Interviewer: The site features a phenylalanine on one of the target's strands. The target is a carboxypeptidase-like regulatory domain-containing protein from Flavobacterium sp., and the binder is a nanobody.

Target sequence: MRFNQFILGLLFTIIGTSVVNAQTIKGIVTDENGQGLAFSNVVDKATSNGVTTDAKGNFEIKVGGFPATLIAKYVGYQNKTIEVTNATEAIVFKLDTNNSLDEVVVTGNRSKVRMY

Starting nanobody: EVQLVESGGGLVQPGGSLRLSCAASGRTFSLDMYGWFRQAPGQEREFVALIYWSSGSTDYSDSAKGRFTISRDNAKNTVYLQMNSLKPEDTGVYFCAAPYYYDGREVYWGQGTQVTVSS

In silico complex, binder last:
């Protein structure tokens, strides 16, 4: 009497569900009084990718990994750099004004506003 | 290259109205967000209003809500700011701005147009 072996091995297909974890840093860019600064730039130093803040100064930026170095820029303000160690922290960029205002508001065709 | 040119500023009495225009030219197909800002002498630029070009969605500062309306004309590649019920506090140079989305590092600014609200 021969034993019939079932060779039906359970085929474990390891289906790696890769959660595409977009490592997203959330934050706000504000002035010294905590007022949101719309149209600020927030740039990931490593990639040069960046985003622009919304009407309330809020931003979300995707980064490739941690630590991530972010630079916030706004016209008439000093740049500020923050190193971010994880995605669970909401980041606050509180910018300081330039002590010497380079922009003088003059009527007429003044094209000073670039690259600051 | 992008150029933004503001017009429509002037002298107006309190309670009056003005319509500002921002004509955009050059490589504007990469721009999606346009804003109006204002600056009084000795003050920092203050956000007034923004519009997303593709969706038409808008947002306003607290001081602008209910009095100012941002809009766009696709055919003219122009953004407008309709300003009603003007107050002396609205006096300043009004700037059009557009962020450069693909790297987030630049904001294009116009030269500004003067708005003066005075009796």
């Amino acid at each position: 009497m021969r034993f019939n072996q079932f060779i039906l091995g359970l085929l474990f297909t390891i289906i790696g569900t890769s959660v595409v974890n977009a490592q997203t840093i959330k934050g706000i860019v504000t002035d010294e009084n905590g007022q949101g600064l719309a149209f600020s730039n927030v740039v990931d130093k490593a990639t040069s990718n960046g985003v622009t803040t919304d009407a309330k100064g809020n931003f979300e930026i995707k980064v490739g990994g941690f630590p991530a170095t972010l630079i916030a820029k706004y016209v008439g303000y000093q740049n500020k750099t923050i190193e971010v160690t994880n995605a669970t922290e909401a980041i606050v960029f509180k910018l300081d004004t330039n002590n010497s205002l380079d922009e003088v508001v003059v009527t007429g065709n003044r094209s000073k506003v670039r690259m600051y | 290259e992008v150029q933004l040119v503001e017009s429509g500023g002037g002298l107006v009495q309190p309670g009056g109205s003005l319509r500002l225009s921002c004509a955009a030219s050059g490589r504007t197909f990469s721009l999606d967000m346009y804003g109006w800002f204002r600056q009084a002498p000795g003050q920092e630029r203050e956000f007034v209003a923004l519009i997303y070009w593709s969706s038409g969605s808008t947002d306003y500062s607290d001081s602008a809500k209910g009095r100012f309306t941002i809009s766009r004309d696709n055919a003219k590649n122009t953004v407008y700011l309709q300003m009603n019920s003007l107050k002396p506090e609205d006096t300043g140079v009004y700037f059009c701005a557009a962020p450069y989305y693909y790297d987030g590092r630049e904001v294009y600014w116009g030269q500004g147009t003067q708005v003066t609200v005075s009796s």

What surrounds that phenylalanine?

Designer: It is the target's Phe39, and the binder's Met33, Phe37, Leu50, Ala97 and Pro99 all rest against it. Numbering runs sequentially along each chain, without an antibody scheme. Every structure and binding outcome here is computed, and none is measured.

Interviewer: Each trial mutates the parent, meaning the best design so far. The binder's Gly35, in CDR1, grazes the target's Phe39. How does Gly35→Arg fare?

Designer: Far worse, by prediction, so the parent stays. No reliable binding arrangement emerges. Glycine has no side chain, and a long, charged one probably finds no room beside the ring.

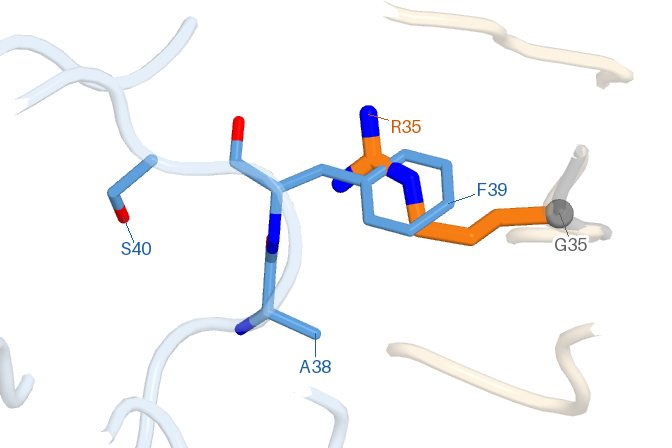
Gly35→Arg laid onto the parent's pose near target Ala38, Phe39 and Ser40, with the old residue gray, the new one orange and the target's residues blue. Each close-up shows one of several predicted models, with close polar atoms joined by dashes; the text counts only contacts that most of the models share.

Interviewer: The binder's Asp59, in CDR2, lies against the target's Ala55. Is binding preserved, improved or reduced by Asp59→Ala?

Designer: Preserved in the prediction, and the parent stands. Alanine only brushes Ala55. The binder shifts, gaining hydrogen bonds from its Arg45 to target Tyr74 and from its Gly104 to target Gly50 and Thr52. The acid seems dispensable, though those gains may mask a loss.

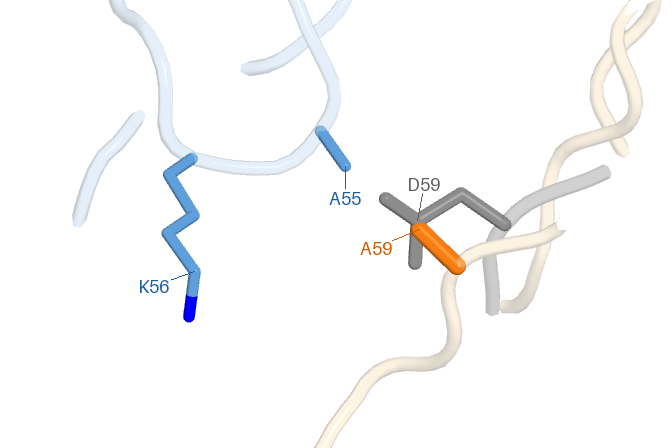
Asp59→Ala beside target Ala55 and Lys56.

Interviewer: Back to the binder's Gly35 and its faint contact with Phe39. Would you rate Gly35→Phe positive, negative or null for affinity?

Designer: Strongly negative, the prediction says, so glycine remains. The complex has no dependable pose. Aromatic rings often pair well, but only with space, which appears to be missing here.

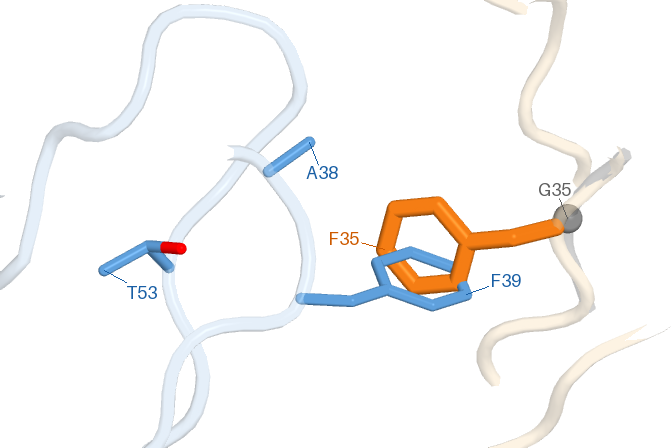
Gly35→Phe overlaid on the parent's pose, with target Ala38, Phe39 and Thr53.

Interviewer: In CDR3, the binder's Pro99 sits against the target's Phe39 and Thr52. Does Pro99→Leu strengthen the hold?

Designer: No, predicted binding gets much weaker, and the mutation is dropped. The binder finds no convincing placement. Leucine reaches farther than proline and probably crowds those two residues.

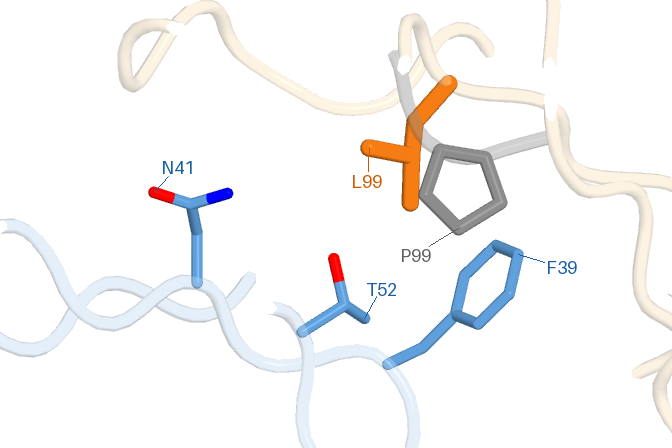
Pro99→Leu among target Phe39, Asn41 and Thr52.

Interviewer: At that same proline, how does Pro99→Ala compare with the parent?

Designer: It is predicted to bind better and becomes the parent. The pose shifts, and Ala99 leans on Thr52 while losing the Phe39 contact. Alanine is small and frees the backbone from proline's ring, which may let CDR3 settle more comfortably.

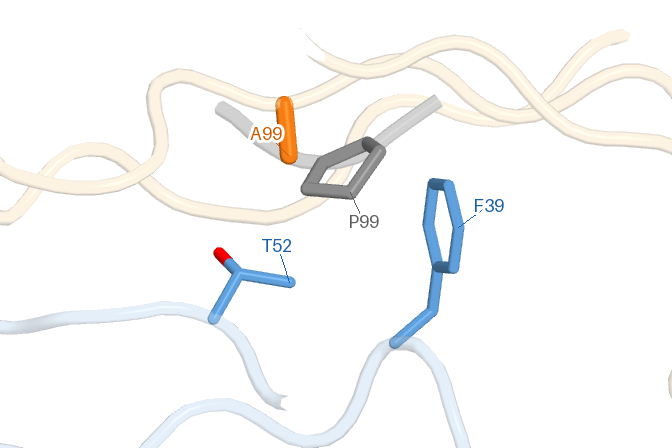
Pro99→Ala with target Phe39 and Thr52.

Interviewer: The binder's Gly35 still just reaches Phe39. How does Gly35→Ile affect the thermodynamic favourability of binding?

Designer: It goes down sharply in the model, so the Ala99 parent stays. No trustworthy pose results. Charged, aromatic and branched replacements now share this outcome, suggesting that bulk is the problem.

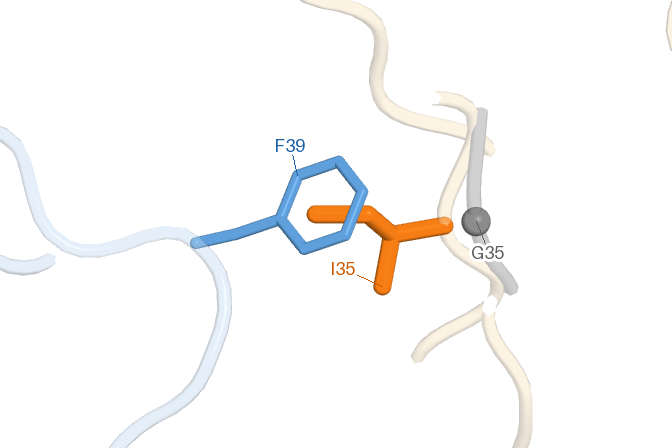
Gly35→Ile superimposed on the parent's pose beside target Phe39.

Interviewer: The binder's Tyr101, in CDR3, rests on the target's Thr52, and their backbones share a hydrogen bond. How does Tyr101→Lys fare?

Designer: Better, as computed, and it joins Ala99 in the parent. Yet Lys101 makes no consistent contact with the target, so the contacts don't explain the gain.

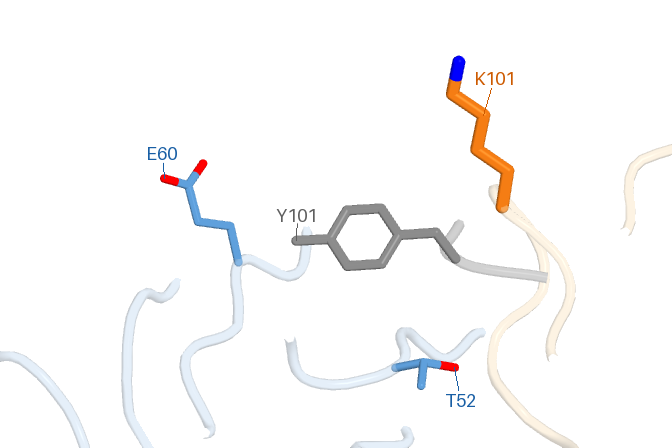
Tyr101→Lys with target Thr52 and Glu60.

Interviewer: On this parent, with the binder's Gly35 again skimming Phe39, is binding preserved, improved or reduced by Gly35→Arg?

Designer: Greatly reduced in the prediction, and glycine is kept. Again there is no credible pose. The CDR3 mutations apparently open no room for arginine.

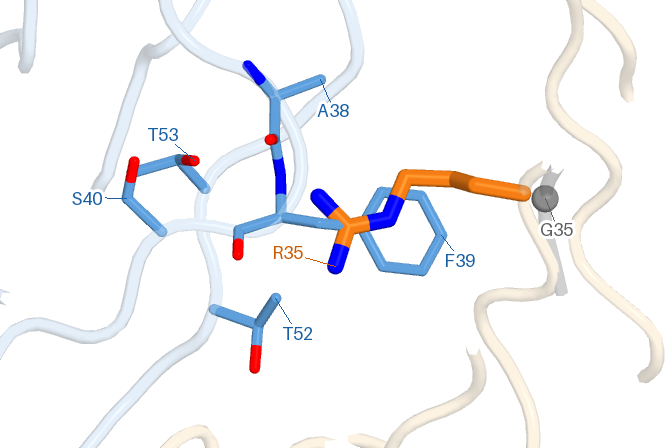
Gly35→Arg placed on the parent's pose, with target Ala38, Phe39, Ser40, Thr52 and Thr53.

Interviewer: The binder's Asp59 still meets the target's Ala55. Is Asp59→Glu positive, negative or null?

Designer: Negative for predicted affinity, so aspartate stays. Glutamate keeps both the charge and the Ala55 contact, leaving no clear cause. Since alanine is tolerated, the extra length may be the drawback.

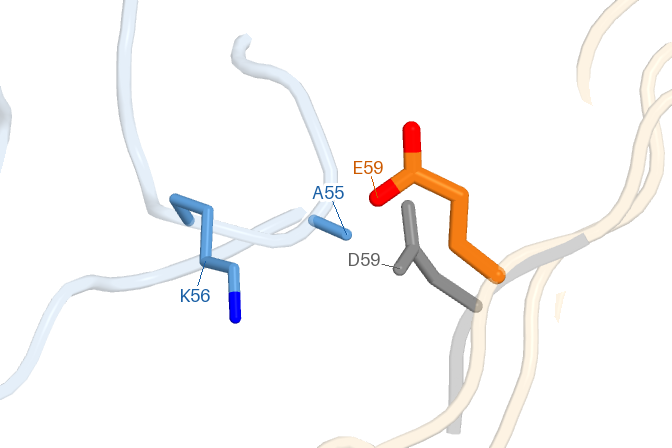
Asp59→Glu next to target Ala55 and Lys56.

Interviewer: The binder's Glu106, in CDR3, has only a glancing contact with the target's Asn41. Does Glu106→Thr strengthen binding?

Designer: No, modelled binding stays roughly where it is, and the parent is unchanged. Threonine touches Asn41 just as lightly. The binder's Arg105 loses its packing and hydrogen bond with target Ser48, which suggests those contribute little.

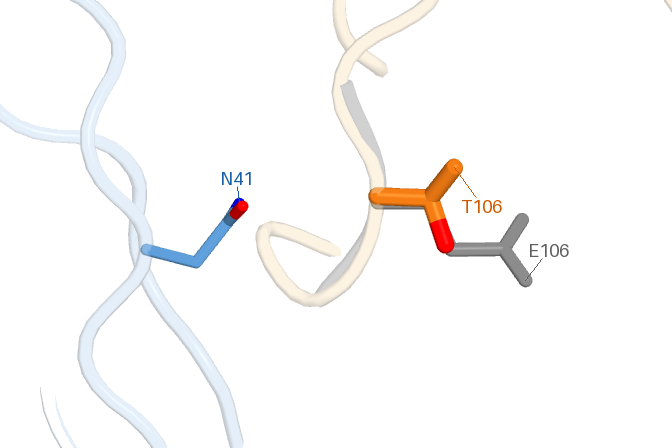
Glu106→Thr near target Asn41.

Interviewer: The binder's Ala98, also in CDR3, scarcely reaches Phe39. How does Ala98→Ile compare with the parent?

Designer: It is expected to bind comparably and isn't carried forward. Isoleucine makes no more of Phe39 than alanine does, so its added bulk probably lies away from the interface.

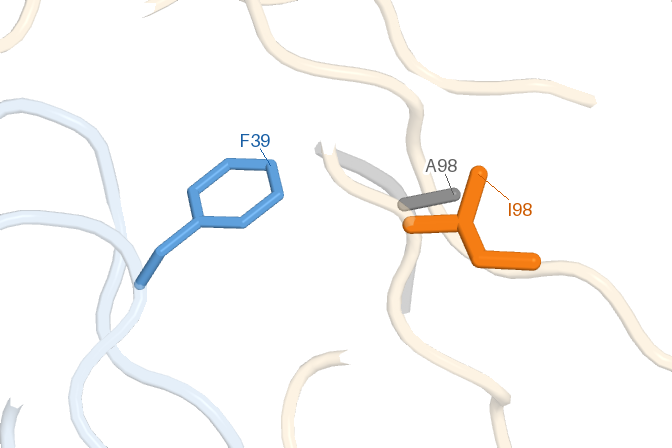
Ala98→Ile near target Phe39.

Interviewer: The binder's Val107, in CDR3, sits against Phe39. What does Val107→Trp do to the favourability of binding?

Designer: The predicted favourability falls a long way, so valine stays. The pose shifts, and tryptophan lies against target Asn41 instead. Binder Glu44 gains a contact with target Thr97, Ala99 with Phe39, and Tyr100 with Thr52, but these don't compensate. The large ring probably cannot fit where valine does.

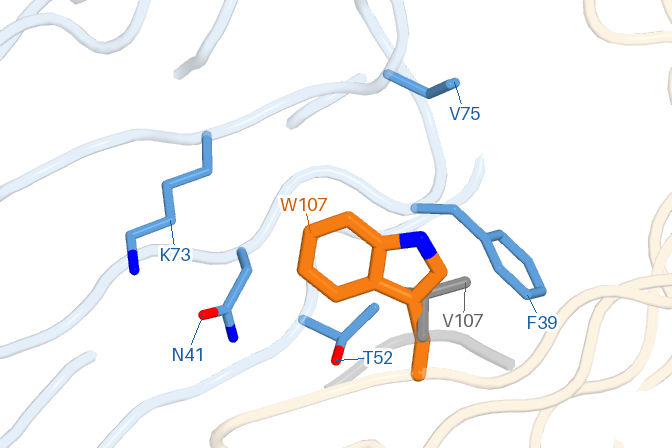
Val107→Trp with target Phe39, Asn41, Thr52, Lys73 and Val75.

Interviewer: The binder's Leu50, in CDR2, touches both Phe39 and Ala55 on the target. How does Leu50→Trp fare?

Designer: Much worse by prediction, and leucine is retained. The variant has no well-defined placement. Tryptophan likely overfills the space that leucine occupies between those residues.

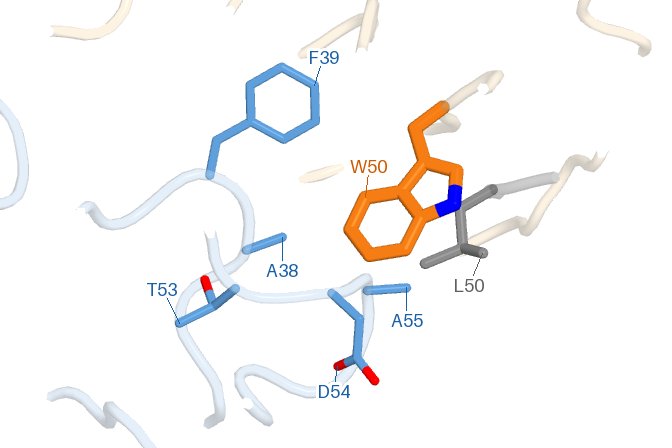
Leu50→Trp with target Ala38, Phe39, Thr53, Asp54 and Ala55.

Interviewer: In the parent, CDR3's Asp103 only brushes the target's Gly50. Is binding preserved, improved or reduced by Asp103→Arg?

Designer: Improved, according to the prediction, and Arg103 enters the parent alongside Ala99 and Lys101. Its backbone hydrogen-bonds to that of Gly50. The binder's Ala99 regains Phe39, while Tyr100 and Lys101 form backbone hydrogen bonds with target Thr52. No salt bridge appears, so I infer that the loop sits better along the target's strand.

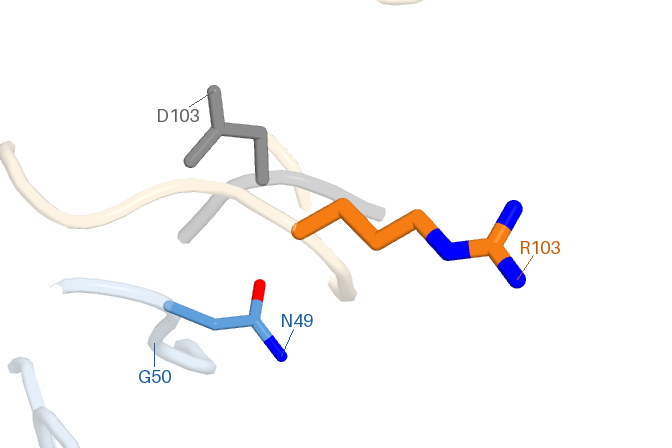
Asp103→Arg beside target Asn49 and Gly50.

Interviewer: Next door, the binder's Gly104 makes backbone hydrogen bonds with the target's Gly50 and Val51. How do you rate Gly104→Ala?

Designer: Null for predicted affinity, so glycine stays. Alanine keeps the Gly50 bond and trades the Val51 bond for packing, while the binder's Val107 loses its hydrogen bond to target Asn41. A methyl group seems to fit, with no net benefit.

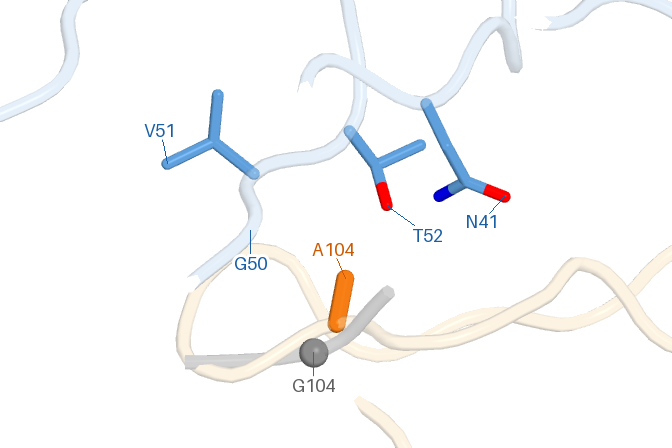
Gly104→Ala with target Asn41, Gly50, Val51 and Thr52.

Interviewer: From that same glycine, bonded to Gly50 and Val51, does Gly104→Asp strengthen the hold?

Designer: No, computed binding gets far weaker, and the parent stands. The pose shifts, and aspartate loses both bonds, merely grazing target Asn41. The binder's Arg105 gains a hydrogen bond to Asn41, but Tyr100 and Lys101 lose theirs to Thr52. A larger, charged group probably pries the loop off the strand.

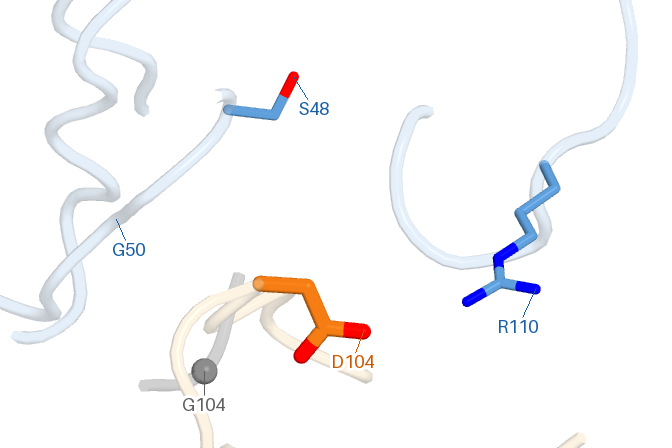
Gly104→Asp with target Ser48, Gly50 and Arg110.

Interviewer: Which design comes out best overall?

Designer: The one carrying Pro99→Ala/Tyr101→Lys/Asp103→Arg, all in CDR3. It is predicted to bind far better than the start, although confidence in its interface is only moderate.

Final sequence: EVQLVESGGGLVQPGGSLRLSCAASGRTFSLDMYGWFRQAPGQEREFVALIYWSSGSTDYSDSAKGRFTISRDNAKNTVYLQMNSLKPEDTGVYFCAAAYKYRGREVYWGQGTQVTVSS

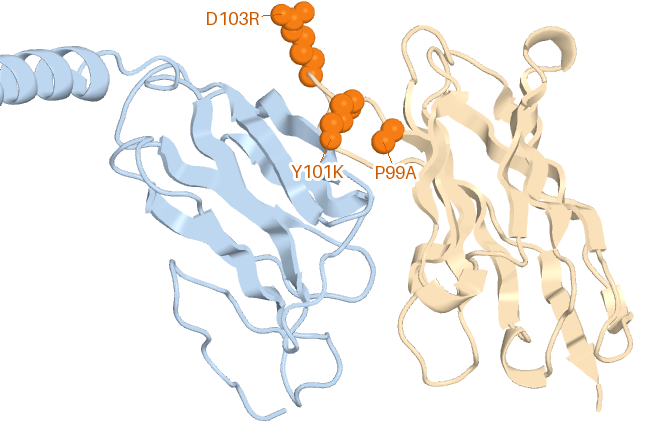
The whole final complex, with the target pale blue, the binder pale orange and the side chains that differ from the start as orange spheres.

Interviewer: What does this target want from a binder?

Designer: The predictions favor a close hydrophobic fit around the target's Phe39, supplied by the binder's Met33, Phe37, Leu50, Ala97, Ala99 and Val107. Framework residues extend that surface, with Phe47 on target Ala38 and Ala55, Arg45 and Trp109 on Val75, and Glu44 on Tyr77 and Thr97.

They also favor CDR3 backbone hydrogen bonds to the target's Gly50, Val51 and Thr52. That goes with alanine at binder position 99, lysine at 101, arginine at 103, and glycine or alanine at 104. Positions 98 and 106 tolerate the replacements tried, and 59 accepts aspartate or alanine better than glutamate.

What they disfavor is mostly bulk near Phe39: large side chains in place of the binder's Gly35, leucine at 99, and tryptophan at 50 or 107. Aspartate at 104, where the loop meets the strand, is also best avoided.